Engineer: How does a nanobody grip a surface where long, charged lysine and arginine side chains lie among aromatic rings and exposed backbone? That is the problem posed by this site on a Streptomyces protein of peptidase inhibitor family I36.

The target is: MRKHTARAMLIAGAMTLTTLATATPSQAAPGCAANAVCLWTKANGGGQLYTWKGGYVDLPSQFTDHVGSFRANRSAGFIDWKGGTKACRTVRAGDYADNYQKSFGKLIDAVGDKC

The starting nanobody is: EVQLVESGGGLVQPGGSLRLSCAASGFTFSDALMSWVRQAPGKGLEWVATINYDGSDKDYVDSVKGRFTISRDNAKKSLYLQMNSLRAEDTAVYYCAAEPGDGPFGPFGLGYRGQGTLVTVSS

Analyst: All structures and binding effects here are computed predictions, not experimental measurements. Residues are numbered sequentially along each chain, without an antibody numbering scheme. Each design is compared with its parent, the best design up to that point.

Engineer: What does L110→F do in the binder's CDR3? The leucine only grazes target S103.

Analyst: Predicted affinity increases greatly, and this design becomes the parent. F110 rests against target K102 and S103, although binder G106 loses its backbone hydrogen bond with target Y96. The broad ring probably covers this target loop better than leucine can.

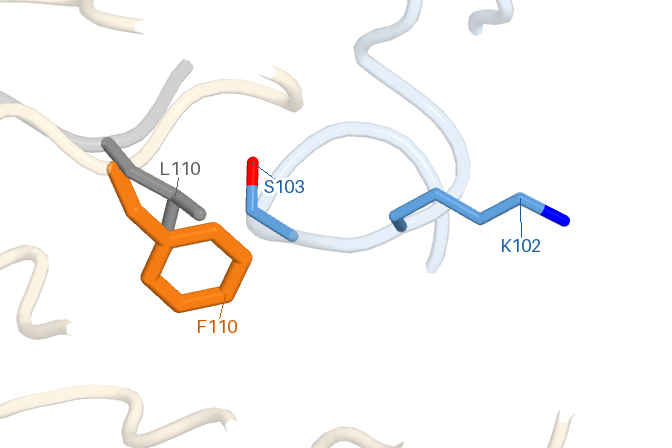
L110→F beside target K102 and S103, with the old side chain gray, the new one orange and target residues blue. These views use one predicted model apiece and draw its polar contacts as dashes; the text goes by what most predictions agree on, which may be fewer bonds.

Engineer: In CDR2, T50 touches target K102 and hydrogen-bonds to its backbone. What about T50→I?

Analyst: The modelled interaction gets weaker, so the parent stays. I50 contacts target S103 but cannot form that hydrogen bond, and binder F110 loses touch with target K102. Isoleucine may disturb this patch without offering enough in return.

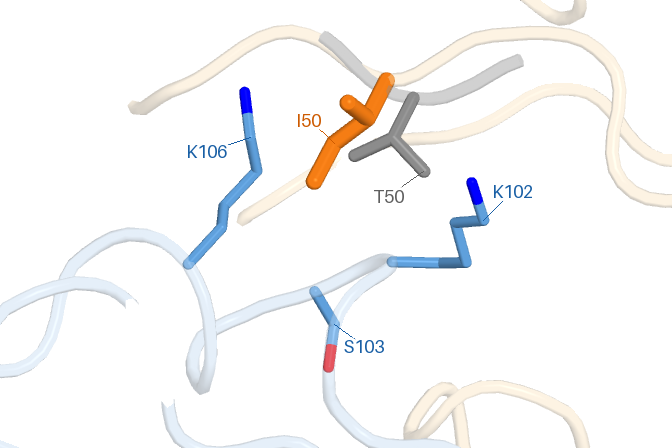
T50→I with target K102, S103 and K106.

Engineer: How do F105→G and F108→G fare together in CDR3? F105 lies against target F70, D95 and Y100. F108 touches target N99 and K102, and its backbone bonds to target S103.

Analyst: This design is predicted to bind far worse, with no reliable placement on the target. Removing both rings probably costs packing and loosens the loop, though the pair cannot show each mutation's share.

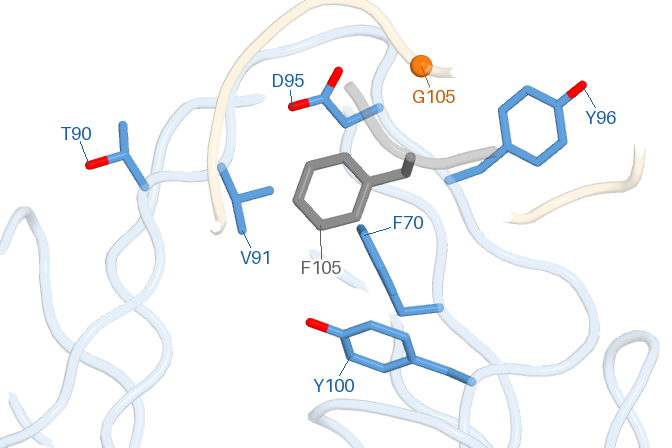
F105→G, overlaid on the parent's pose, near target F70, V91, D95 and Y100.

Engineer: Take T50→Y with E99→D. T50 has its contacts with target K102, while E99 in CDR3 leans on target R89 and forms a salt bridge with it.

Analyst: The pair is computed to be favorable, and both mutations join F110 in the parent. Y50 gives up the threonine's contacts and reaches target S103 and K106, while D99 keeps both interactions with target R89. Tyrosine's longer reach could repay the lost hydrogen bond, but this comparison does not separate the mutations.

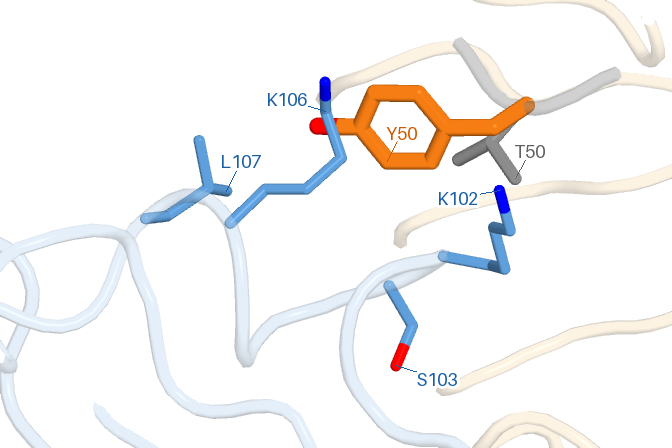
T50→Y with target K102, S103, K106 and L107.

Engineer: What happens with F105→I and F110→D? The first ring meets target F70, D95 and Y100, and the second meets target K102 and S103.

Analyst: The design scores below the parent. I105 touches target F70, R89 and D95 but misses Y100, and D110 finds no lasting partner despite the nearby lysine. Several hydrogen bonds elsewhere are lost and others form. Reduced aromatic packing at either position is a plausible cause.

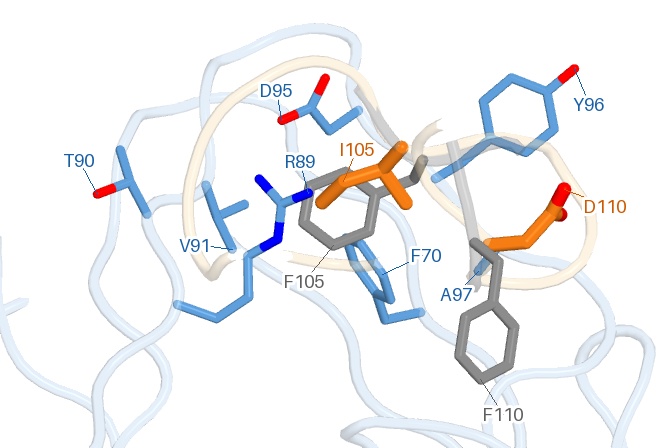
The F105→I and F110→D design near target F70, R89, V91 and D95.

Engineer: In CDR1, the backbone of D31 bonds to target R89, and L33 sits against target S103, F104 and L107. What do D31→Y and L33→I give?

Analyst: Predicted affinity is about the same, and the parent is kept. Y31 retains the backbone bond and adds a hydrogen bond to the backbone of target C88, while I33 touches only target F104. Binder Y53 gains contact with target F104 but loses a hydrogen bond to target D80. The gains and losses may cancel.

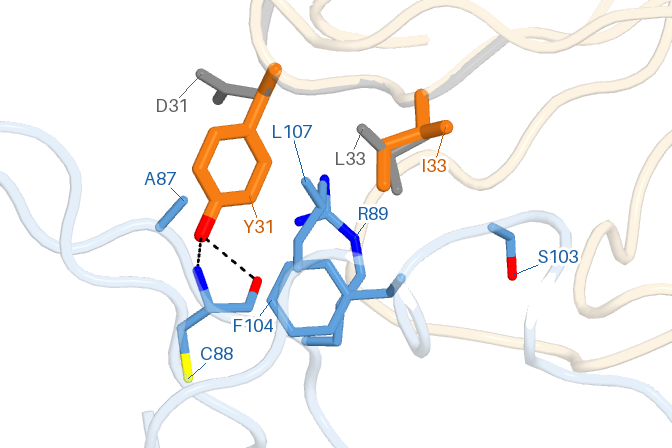
D31→Y and L33→I, with the parent overlaid on the new pose, near target C88, R89, F104 and L107.

Engineer: And F110→Q alone, replacing the ring that covers target K102 and S103?

Analyst: The modelled interaction gets much weaker. Q110 holds no stable contact and the nanobody shifts. Binder Y53 parts from target D80 and A87, and binder D54 loses its salt bridge with target K82. The ring therefore seems to help seat the whole binder, including CDR2.

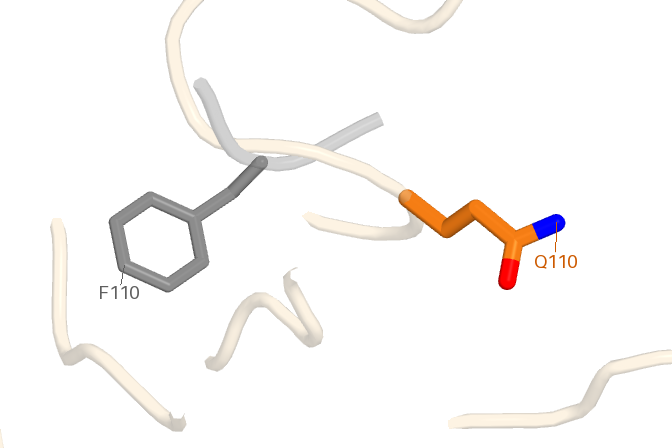
F110→Q, with the parent overlaid on the new pose and no target residue near enough to draw.

Engineer: How does F110→N fare at that same contact with target K102 and S103?

Analyst: It is computed to be strongly unfavorable, and its bound arrangement is uncertain. Like aspartate and glutamine, asparagine is polar and probably cannot replace the ring's broad nonpolar face. F110 stays.

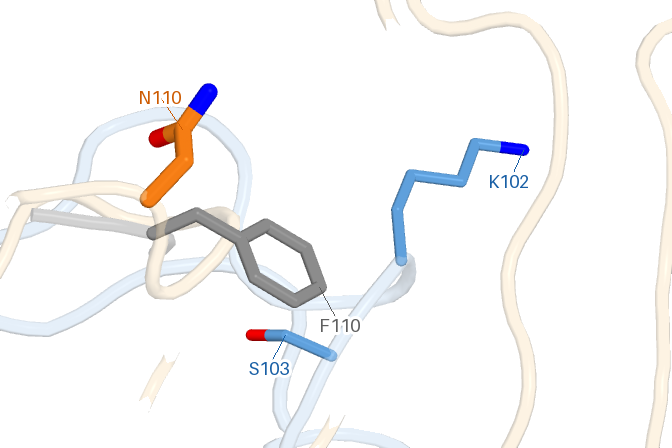
F110→N, overlaid on the parent's pose, beside target K102 and S103.

Engineer: G101 in CDR3 makes a backbone-to-backbone hydrogen bond with T90, on a target strand. What does G101→L do?

Analyst: The design is predicted to bind better and becomes the parent. L101 keeps that bond and adds no packing of its own. Nearby, the backbones of binder P100 and G103 gain bonds to target R89, and binder D102 settles against target T90. Binder D31, Y50 and Y53 lose their links to target R89, S103 and D80, respectively. Leucine is less flexible than glycine, so it may favor a loop shape that fits the strand.

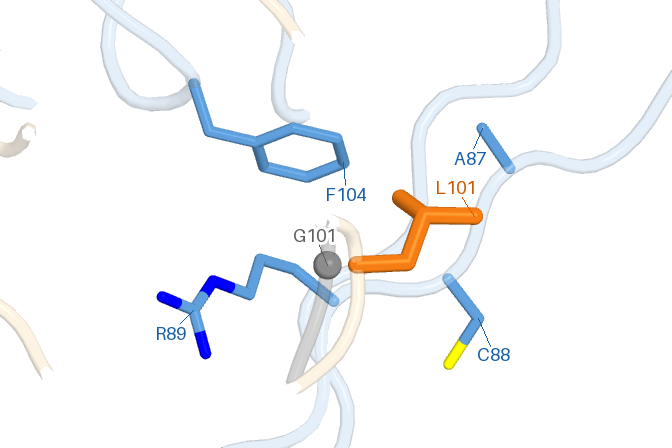
G101→L with target A87, C88, R89 and F104.

Engineer: In the same loop, the backbone of P104 bonds to target R89. What about P104→E?

Analyst: Predicted affinity decreases sharply. E104 hardly meets the arginine despite their opposite charges, and the binder moves. Its L101 and D102 lose their hold on target T90, and D102 also loses a salt bridge with target R92. Proline's rigidity probably keeps this stretch of backbone aligned.

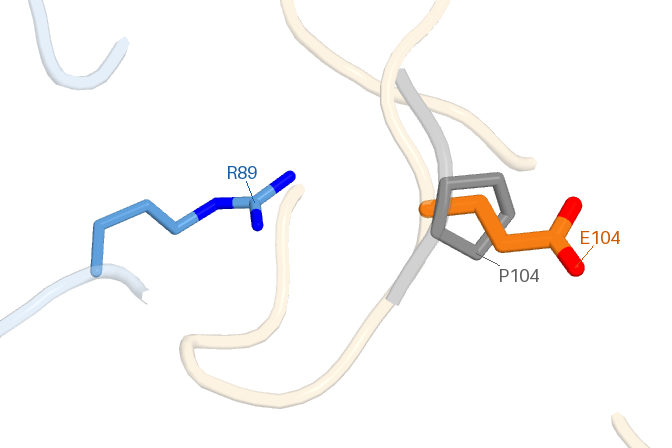
P104→E beside target R89.

Engineer: Binder D99 forms a salt bridge with target R89. What is the effect of D99→E in this parent?

Analyst: The design scores about level, so D99 is kept. E99 preserves the bridge, lies against target R89 and Y100, and hydrogen-bonds to target Y100, S103 and the backbone of F104. Binder Y50 also regains target S103. The contacts do not explain why these additions bring no benefit. Either acid serves, which hints that tyrosine drives the gain from the earlier T50→Y and E99→D pair.

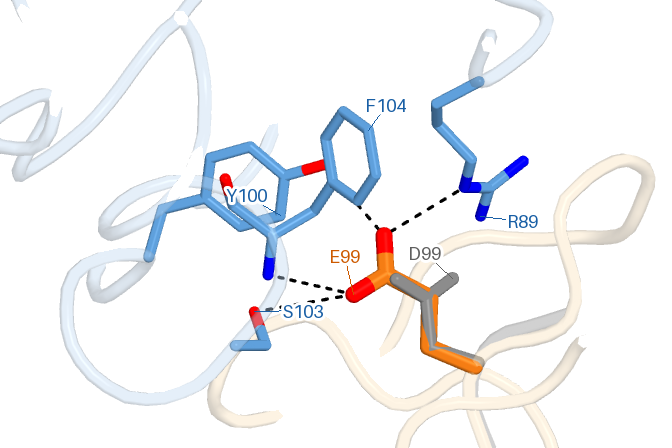
D99→E with target R89, Y100, S103 and F104.

Engineer: Suppose Y53→W accompanies D99→E. Y53 in CDR2 touches target A87 and L107, and D99 has its bridge to target R89.

Analyst: The modelled interaction is essentially unchanged, and neither mutation is carried forward. W53 keeps the tyrosine's contacts and adds target F104, while E99 makes the same contacts as it does alone. Position 53 appears to have room for a larger ring without profiting from it.

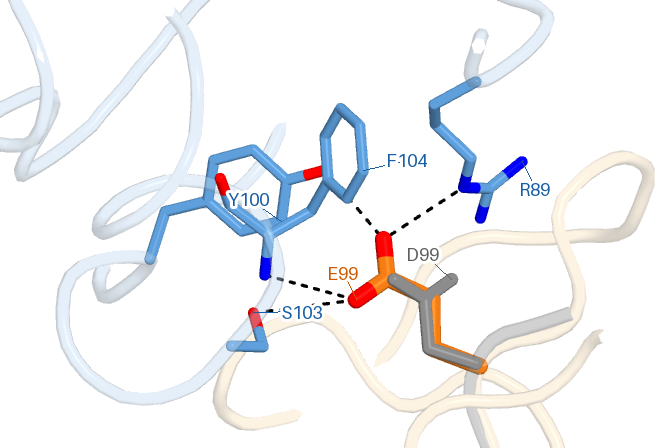
D99→E in the paired design, with target R89, Y100, S103 and F104.

Engineer: What about F105→G by itself? In this parent, the ring nestles among target F70, R89, D95 and Y100.

Analyst: The design scores far below the parent and has no dependable pose. This isolates the importance of binder F105. Its ring probably anchors CDR3 against the target's aromatic residues, whereas glycine offers no side chain and makes the loop more flexible.

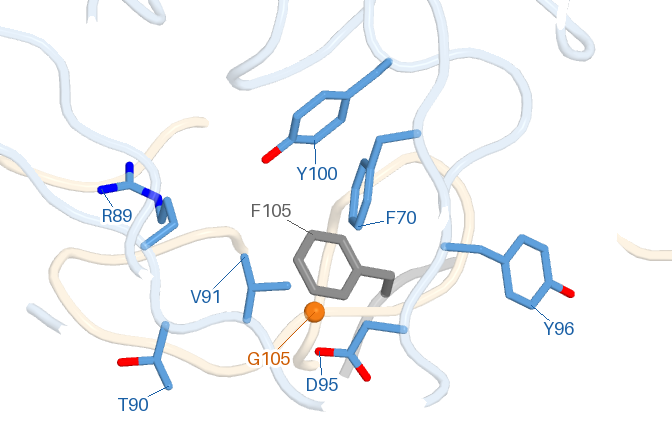
F105→G near target F70, R89, D95 and Y100.

Engineer: Consider D57→Y with F105→M. D57 in CDR2 just brushes target K106, and F105 has those same partners.

Analyst: Binding is predicted to be much worse, and the placement is too uncertain to assign contacts. Flexible methionine may be a poor substitute for a flat ring, consistent with the other replacements at 105, but Y57 could also contribute.

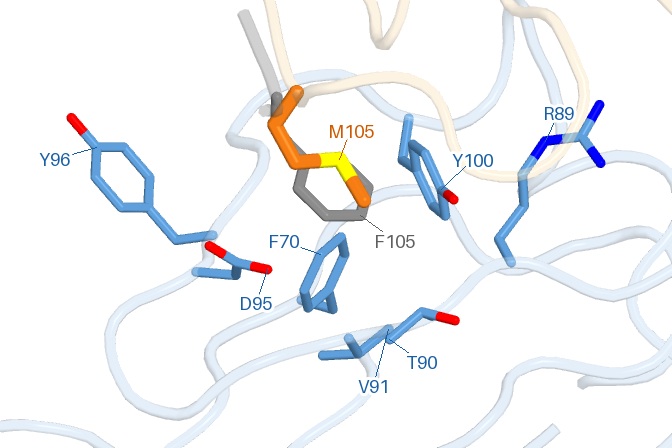
F105→M near target F70, R89, D95 and Y100.

Engineer: What do L33→W and P100→R do? Binder L33 contacts target S103, F104 and L107, and the backbone of binder P100 bonds to target R89.

Analyst: The combination is computed to be highly unfavorable, and no trustworthy pose emerges. Tryptophan may crowd the target's helix, or arginine may relax CDR3 while bringing positive charge near target R89. Their effects cannot be separated here.

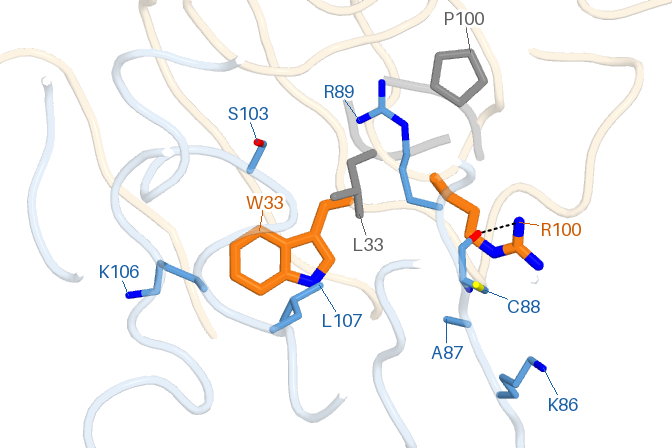
L33→W and P100→R near target A87, R89, S103 and L107.

Engineer: And Y53→R with G109→S? Y53 rests on target A87 and L107, while G109 in CDR3 skims target A97, N99, Y100 and S103.

Analyst: Predicted affinity decreases steeply, leaving the binding geometry unresolved. Arginine may suit the nonpolar patch poorly, and serine may lack room or distort the loop. Either mutation could be responsible.

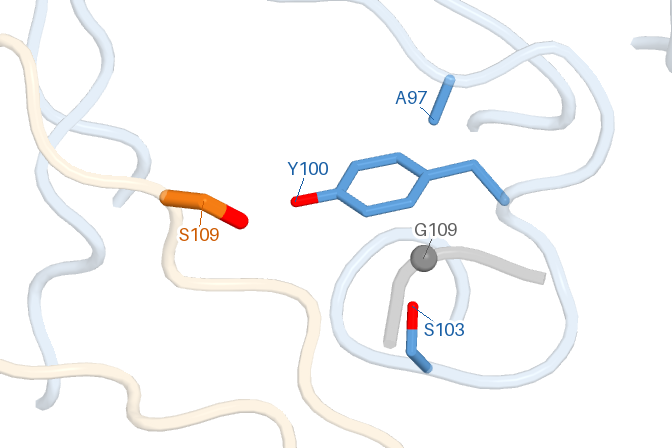
G109→S, overlaid on the parent's pose, with target A97, Y100 and S103.

Engineer: Which design ranks highest overall?

Analyst: The one carrying T50→Y, E99→D, G101→L and L110→F. It is predicted to bind far better than the starting nanobody, and its interface is modelled with confidence.

Its sequence is: EVQLVESGGGLVQPGGSLRLSCAASGFTFSDALMSWVRQAPGKGLEWVAYINYDGSDKDYVDSVKGRFTISRDNAKKSLYLQMNSLRAEDTAVYYCAADPLDGPFGPFGFGYRGQGTLVTVSS

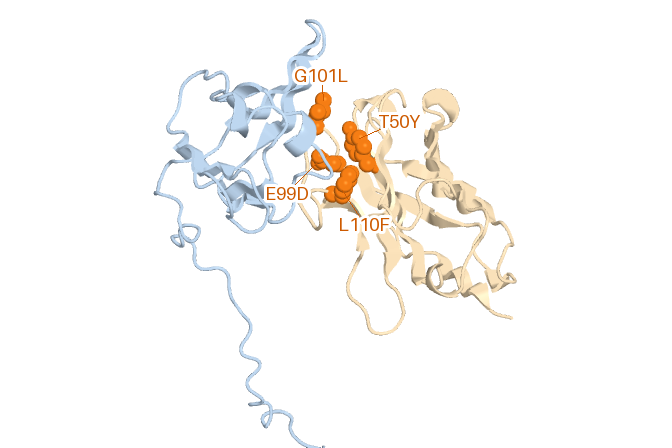
The whole final complex, with the target pale blue, the binder pale orange and side chains that differ from the start as orange spheres.

Engineer: So what does this target want from a binder?

Analyst: The predictions favor phenylalanine at binder 105, against target F70 and Y100, and at binder 110, over target K102 and S103. Binder F108 also lies on that target loop, though its contribution is not isolated. Around target R89, they favor either acid at binder 99 and a CDR3 that presents its backbone for hydrogen bonding, apparently helped by leucine at 101 and proline at 104. Binder D102 adds a salt bridge with target R92.

Outside CDR3, the favored design sets L33, Y50 and an aromatic residue at 53 against the target's helix, with framework W47 on target K102. The predictions argue against polar replacements at binder 110, removing the ring at 105, isoleucine at 50 and glutamate at 104. Although the site carries positive charges, they favor keeping the binder's rings and loop shape over trading them for more acidic side chains.